The target is a DUF4783 domain-containing protein from Flavobacterium. The site is a patch of β-strands bordered by loops and a helix, and the binder is a 66-residue miniprotein with three helices.

Target sequence: MRKLSLILFMVILCISQTYAQSPDDQIKVLQKCIDLKELQDYLPGKSTQPLYVMQHGVSFNKDIKVSKNGKPLVFLSKQEVKSQHLEAYFLFWTFEINEKTARVSFVYNYDQNKSPKAVRTDLELSKQGSEWTVTTVAINKV

Starting binder: DEEFDRAVFETFKYIDDRLFELGGKEEQQLRVIQLYLKADDDDPEDQLSALSEALSILEAVEAANQ

Computed backbone of the complex, before any changes:
């Protein structure tokens, strides 16, 4: 009974989660996520490869152009991430942007072809004028 | 099946969000993430078992808040 109820519950949740967000605010908030000081030690330092994001649940505009030190942010499906055997990628849980606030939660997965590791990051941001500022940061190894 | 994989992810996300809303401990939210990440992507029974365990964590927190 639990598994049947769980399947039905999962179907209902899928139907209700298709909202799009403003591309401009997505770009700015996403840039703050990848530039987060506390995250930098987990990111590849001198690699020329892109930073990968697995699009799974959170819908990003495919025309979004965000980069880190000349390395573009590349959005891939779950199947693409798996078929390319990526060592590291972002997985966003929550990406909620309101008029003046934002709440973001993501997992950065790394060492995936060795001993898979992950770090969860939770952010709160506020907007003043056109600028977003990180107001709260929590980082926890998973 | 992409729709099944998406539904599993969205349910884990829902459980995580509810734990946050109910004032659940950080360790409980990390456990939910661990369950999702450790579940075998190619084994639906393993995914449902992990999700059932995550749901049990949420149910316990909901019961404590009644």
């Amino acid at each position: 009974m639990r598994k049947l109820s769980l399947i039905l519950f999962m179907v209902i949740l899928c139907i209700s989660q298709t909202y799009a967000q403003s591309p401009d605010d997505q770009i700015k908030v996403l840039q703050k996520c990848i530039d987060l000081k506390e995250l930098q030690d987990y990111l590849p330092g001198k690699s020329t490869q892109p930073l990968y994001v697995m699009q799974h649940g959170v819908s990003f505009n495919k025309d979004i152009k965000v980069s880190k030190n000349g390395k573009p942010l590349v959005f891939l499906s779950k199947q693409e991430v798996k078929s390319q055997h990526l060592e590291a990628y972002f997985l966003f849980w929550t990406f909620e942007i309101n008029e003046k606030t934002a709440r973001v939660s993501f997992v950065y997965n790394y060492d995936q072809n060795k001993s898979p590791k992950a770090v969860r990051t939770d952010l709160e941001l506020s907007k003043q004028g056109s600028e977003w500022t990180v107001t709260t940061v929590a980082i926890n190894k998973v | 099946d992409e729709e099944f994989d998406r539904a599993v992810f969205e349910t884990f996300k829902y459980i995580d969000d509810r734990l946050f809303e109910l004032g659940g401990k950080e360790e409980q939210q990390l456990r939910v993430i661990q369950l999702y990440l450790k579940a075998d992507d190619d084994d639906p029974e393993d995914q449902l078992s992990a999700l059932s365990e995550a749901l049990s964590i949420l149910e316990a927190v909901e019961a404590a808040n009644q």

All structures and binding effects here are computational predictions, not experimental measurements. Each variant makes replacements in the working design, the best binder so far, and is compared with it.

## Variant 1

Do V8→L and L30→I make the association less stable?

Prediction: No, stability is about the same. Binder position 8 still rests on target M10. Position 30 keeps target R120 and N140 and adds V142, while binder E26 stops packing against N140. These conservative replacements are not kept.

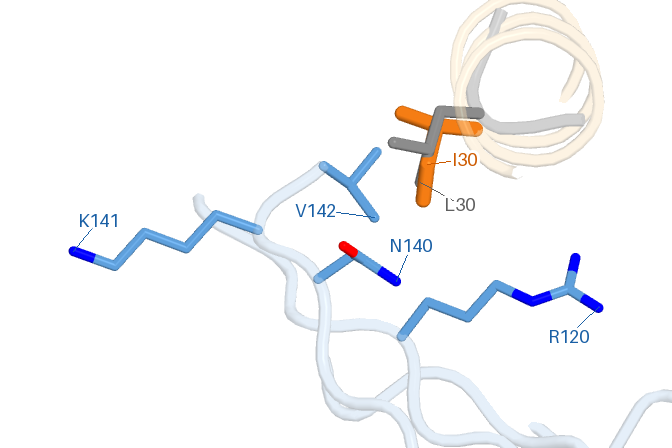
L30→I beside target R120, N140 and V142, with the old side chain gray, the new one orange and target residues blue. The close-ups each come from a single predicted structure, whose polar contacts are dashed; some don't hold up in repeat predictions, and the text doesn't count them.

## Variant 2

How does K13→R affect the bound state?

Prediction: It is stabilised. Both side chains lie against target W93, but arginine also hydrogen-bonds to its backbone. The guanidinium group offers more hydrogen-bonding geometries than lysine's amine, which probably explains the gain. R13 joins the working design.

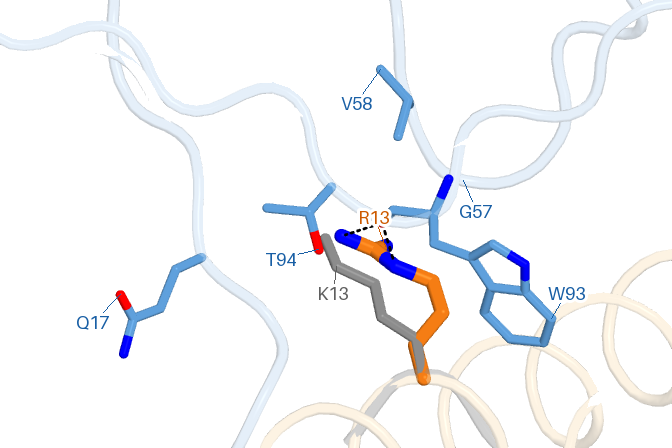
K13→R beside target W93 and T94.

## Variant 3

Is Y36→K affinity-enhancing, affinity-reducing or neutral?

Prediction: Strongly affinity-reducing. Lysine touches target W93 as tyrosine does, but brings a positive charge near target K78, which loses its salt bridge to binder D41. Repulsion is the likely cause, and tyrosine stays.

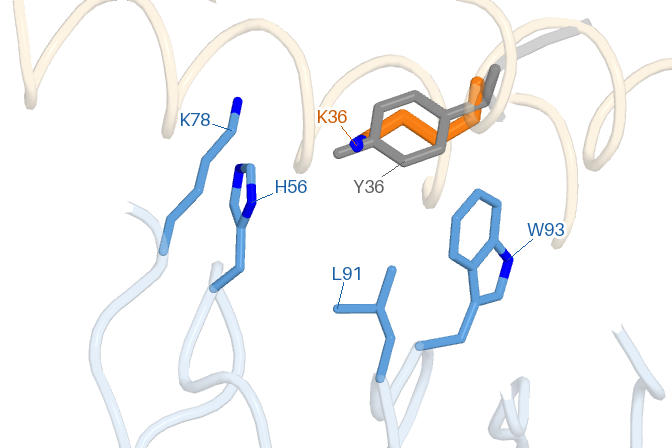
Y36→K beside target K78 and W93.

## Variant 4

Might D17→N with F20→G bind more poorly?

Prediction: No, binding should be similar. The binder's first helix gives up D17's hydrogen bond to target T94 and salt bridge to R103, along with F20's packing against R103. These contacts appear to add little overall. Neither replacement is kept.

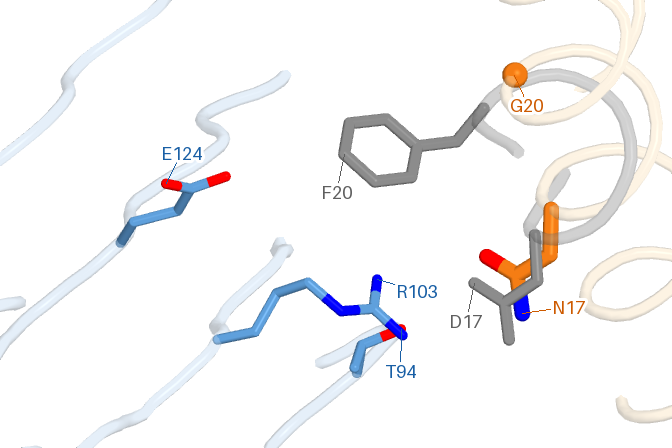
D17→N and F20→G beside target T94 and R103.

## Variant 5

Do D17→I and L55→A loosen the association?

Prediction: No, it is about as stable. Isoleucine also forfeits the polar links to target T94 and R103, and binder L55 has only a glancing contact with target I7 to lose. The working design is unchanged.

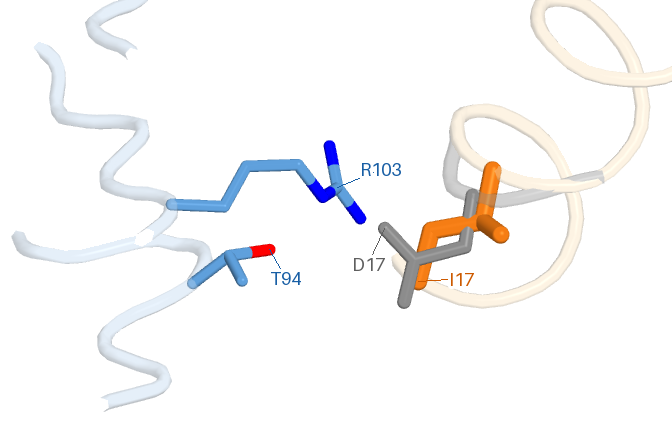
D17→I beside target T94 and R103.

## Variant 6

What do I33→V and L37→F do to the bound state?

Prediction: They stabilise it. On the binder's second helix, valine retains contact with target W93, V107, R120 and V142. Where leucine only grazes the surface, phenylalanine settles against target L91, V107 and N109. The ring plausibly fills that space better, though the two effects are not separated. Both carry forward.

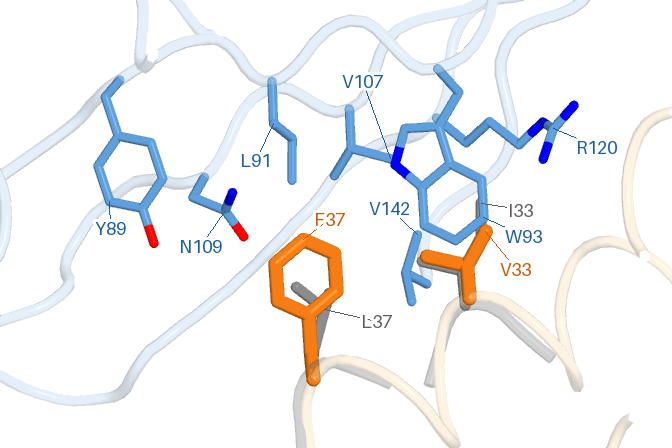
I33→V and L37→F beside target L91, W93, V107 and N109.

## Variant 7

Does R13→K enhance affinity, reduce it or leave it alone?

Prediction: It reduces affinity sharply. Lysine keeps the packing against target W93 but loses the backbone hydrogen bond. A new bond from binder D16 to that tryptophan apparently cannot compensate, so arginine stays.

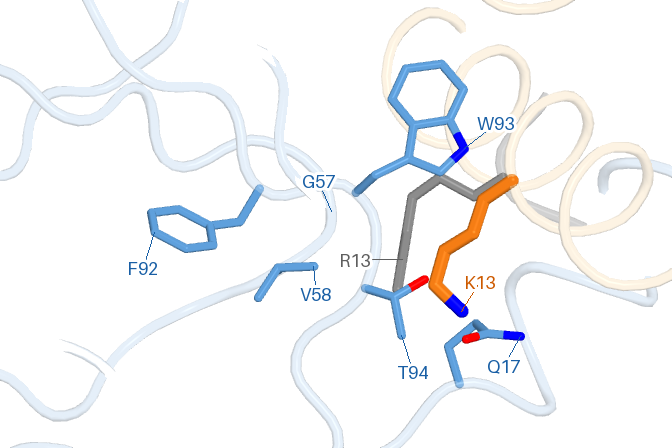
R13→K beside target W93 and T94.

## Variant 8

Should we expect poorer binding from F20→E, E26→Q, L30→F and E59→A?

Prediction: Yes, much poorer. Binder position 20 leaves target R103, position 30 trades target R120 and N140 for A118, and position 59 loses its salt bridge to target R2. Binder Q26 gains a hydrogen bond to target N140, but binder F9 slips off target H56 and L91. No single replacement can be blamed, and all are dropped.

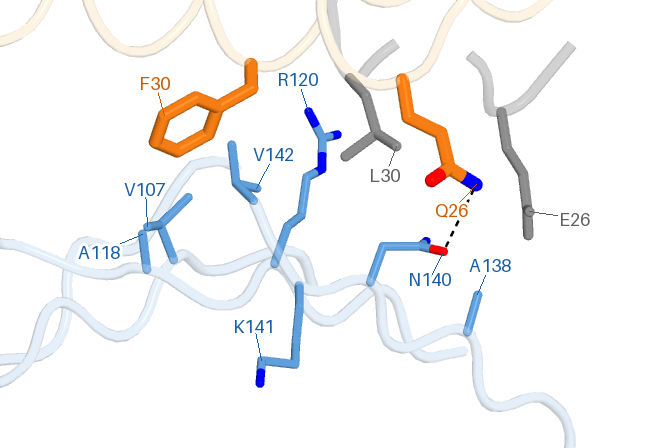
L30→F and E26→Q beside target A118, R120, N140 and V142.

## Variant 9

Do R6→Q, D16→F, Y36→L and A39→Y make the association less stable?

Prediction: No, it becomes more stable. The binder shifts its pose. Position 16 exchanges a salt bridge with target R120 for broader packing across W93, V107, R120 and V142, a surface that should suit an aromatic ring. Position 36 keeps target W93 and adds H56 and L91.

Previously loose binder positions also engage: Q6 hydrogen-bonds to the backbone of target G57, and Y39 to target H56. The binder backbone at 36 and 39 bonds to target K78. All four replacements carry forward, with the credit belonging to the set.

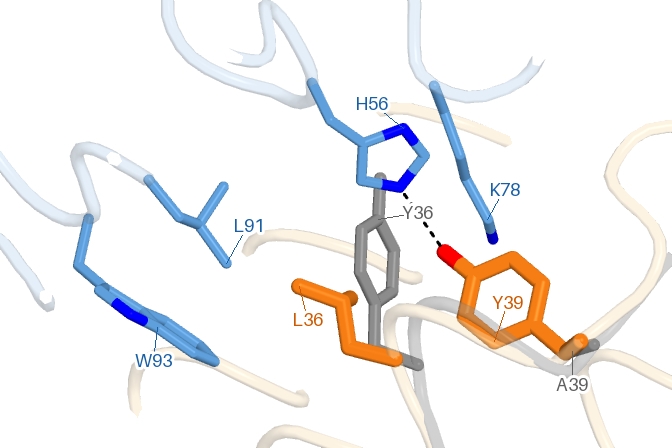
Y36→L and A39→Y beside target H56, K78, L91 and W93, with the old binder overlaid on the new pose.

## Variant 10

How does the bound state respond to E10→L and F37→K?

Prediction: It is greatly destabilised. No reliable pose emerges, so the new contacts are unknown. In the working design, E10 only brushes the target, while F37 now sits among target M54, V81, K82 and Y89. Lysine would probably suit that greasy, positively edged patch badly. Both replacements are discarded.

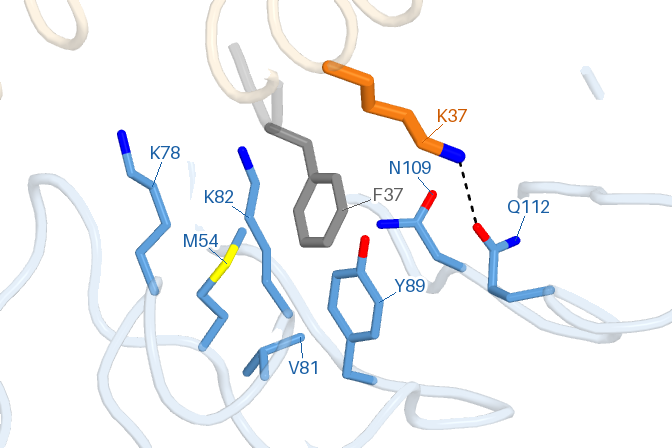
F37→K with target M54, V81, K82 and Y89.

## Variant 11

Is Y39→Q with D41→T affinity-enhancing, affinity-reducing or neutral?

Prediction: Strongly affinity-reducing. The binder loop keeps its backbone bond to target K78, but loses tyrosine's packing and hydrogen bond with target H56 and aspartate's salt bridge to K78. Either loss could matter, and the loop stays as it is.

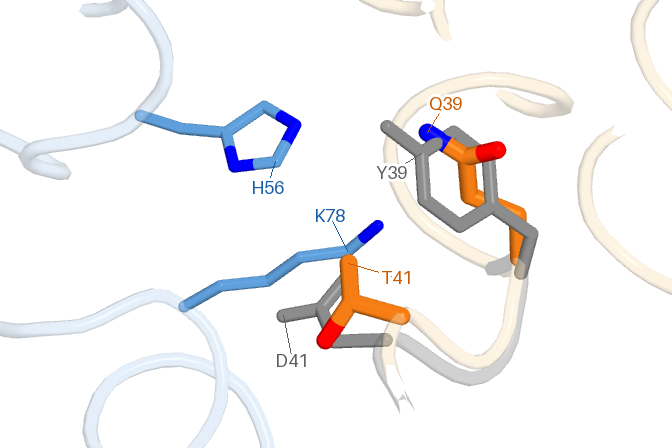
Y39→Q and D41→T beside target H56 and K78.

## Variant 12

Might D5→N with F20→H weaken binding?

Prediction: No, it should bind better. Binder position 5 has no lasting target contact either way, and histidine lies against target R120 and N140 just as phenylalanine does. Some packing against target F9, M10 and L13 disappears. The contacts do not explain the gain, but both replacements are kept.

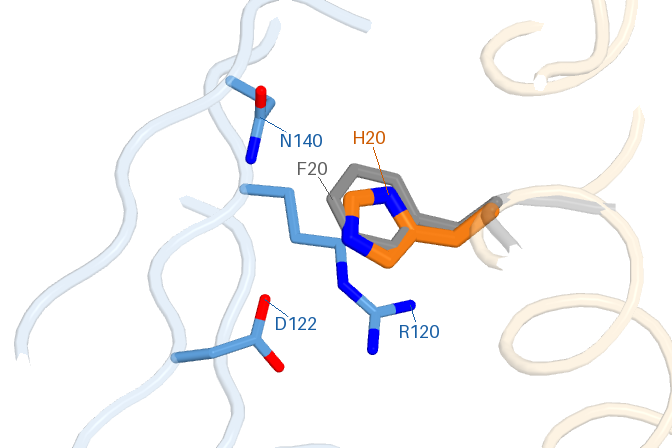
F20→H beside target R120, D122 and N140.

## Variant 13

Do F16→L and L36→R destabilise the association?

Prediction: Yes, greatly. The smaller residue at binder position 16 keeps target W93 but loses V107, R120 and V142. Binder R36 adds hydrogen bonds to target H56 and F92, while binder Y39 loses its bond to H56. Reduced packing and added positive charge near target K78 may both contribute. Neither replacement is kept.

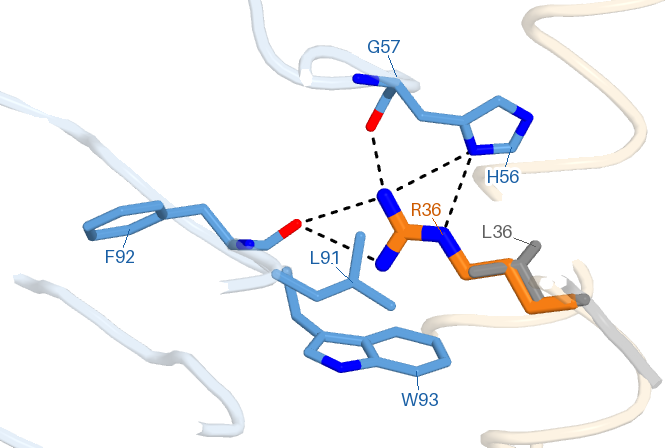
L36→R beside target H56, F92 and W93.

## Variant 14

What is the impact of F12→L and K38→E on the bound state?

Prediction: It is strongly destabilised. Binder position 12 still skims target W93, and position 38 keeps its backbone bond to target K82. These contacts leave the loss unexplained, and the variant is set aside.

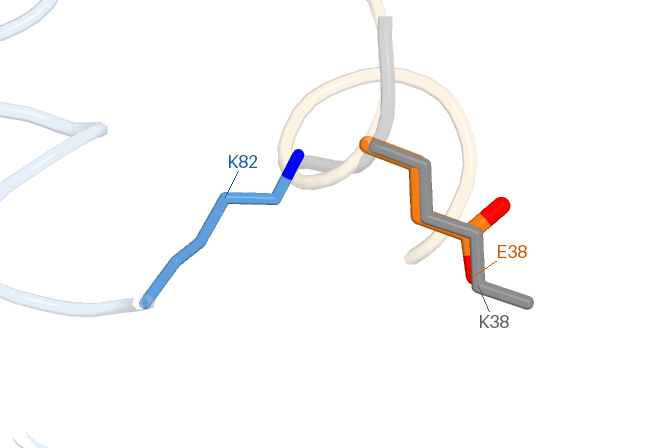
K38→E beside target K82, with the old binder overlaid on the new pose.

## Variant 15

Do F37→D and D41→M raise affinity, lower it or neither?

Prediction: They lower it steeply. Aspartate at 37 loses the ring's packing against target M54, V81, K82 and Y89. Methionine reaches target H56 but gives up the K78 salt bridge. Binder Q6 and R13 also lose their bonds to the target backbone, suggesting that the disruption spreads. The working design stands.

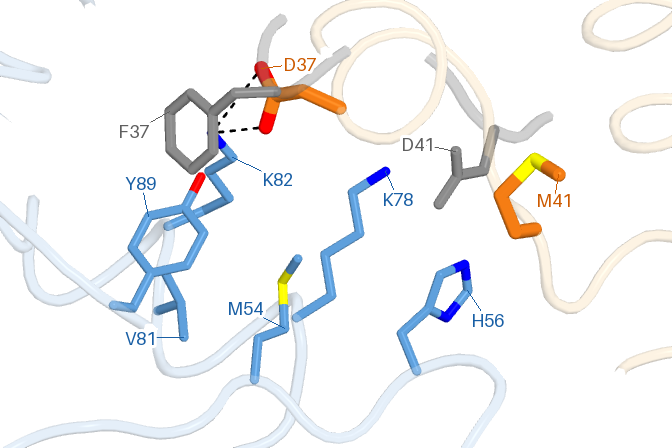
F37→D and D41→M beside target M54, H56, K78 and Y89.

## Variant 16

Would R13→D with F37→A be expected to bind more poorly?

Prediction: Yes, far more poorly. Aspartate gains a hydrogen bond to target T94 and a salt bridge to R120, but loses the bond to W93's backbone. Alanine hardly reaches the patch that phenylalanine covers. The new polar contacts seem inadequate compensation, and both replacements are dropped.

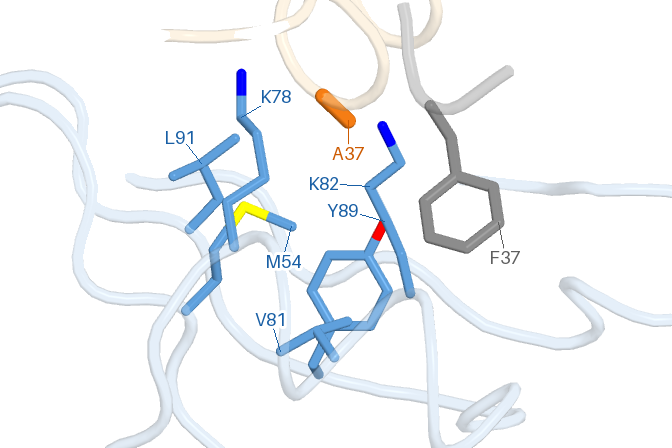
F37→A beside target M54, V81, K82 and Y89.

## Variant 17

Do L36→V, F37→P, D41→P and S49→K make the association less stable?

Prediction: Yes, it becomes less stable. Valine still touches target W93, but proline at 37 reaches only target M54 and L91 and may distort the binder's helix. Proline at 41 loses the salt bridge to target K78, while position 49 stays off the interface. Binder Q6 and R13 again lose their bonds to the target backbone. None of the four is kept.

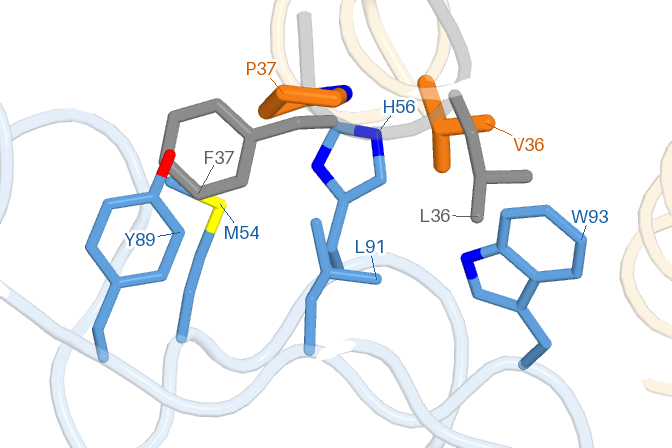
F37→P and L36→V beside target M54, L91 and W93, with the old binder overlaid on the new pose.

## Variant 18

How do F9→Q and E26→L affect the bound state?

Prediction: They destabilise it severely. The variant cannot be placed on the target with confidence. In the working design, F9 covers target H56, G57, V58 and W93, and E26 rests against target K141 and V142. Losing the aromatic cover is a plausible cause, though not isolated here. Neither replacement is adopted.

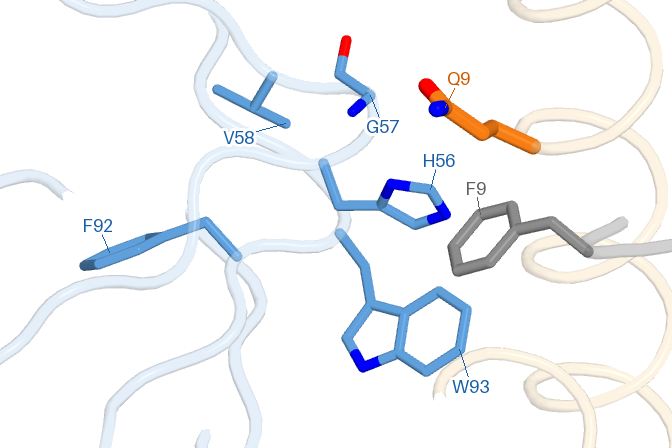
F9→Q with target H56, G57, V58 and W93.

## What this target wants

The best design overall is variant 12, predicted to bind far better than the start, with a confidently modelled interface. It carries D5→N, R6→Q, K13→R, D16→F, F20→H, I33→V, Y36→L, L37→F and A39→Y.

Final binder: DEEFNQAVFETFRYIFDRLHELGGKEEQQLRVVQLLFKYDDDDPEDQLSALSEALSILEAVEAANQ

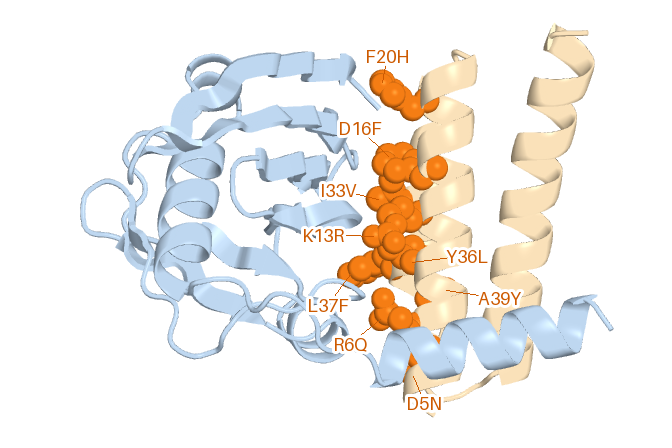
The final complex, with the target pale blue, the binder pale orange and side chains that differ from the start as orange spheres.

The predictions favor aromatic packing supported by well-placed polar contacts. Binder F9, F16 and L36 gather around target W93, while binder F37 covers the target patch of M54, V81, K82 and Y89. Arginine at binder position 13, bonded to the backbone of target W93, has the clearest individual support. At the edges, binder Q6 bonds to target G57, Y39 to target H56, and acidic D41 pairs with target K78. Binder positions 17 and 20 appear more tolerant.

The predictions disfavor positive charge at binder position 36, lysine at 13, and charged, tiny or helix-breaking residues at 37. Variants that remove the rings at 9, 16 or 39, or change F12 and K38 together, also fare badly. Most of these preferences come from combined replacements, so they are less certain than those for arginine over lysine at 13 and against lysine at 36.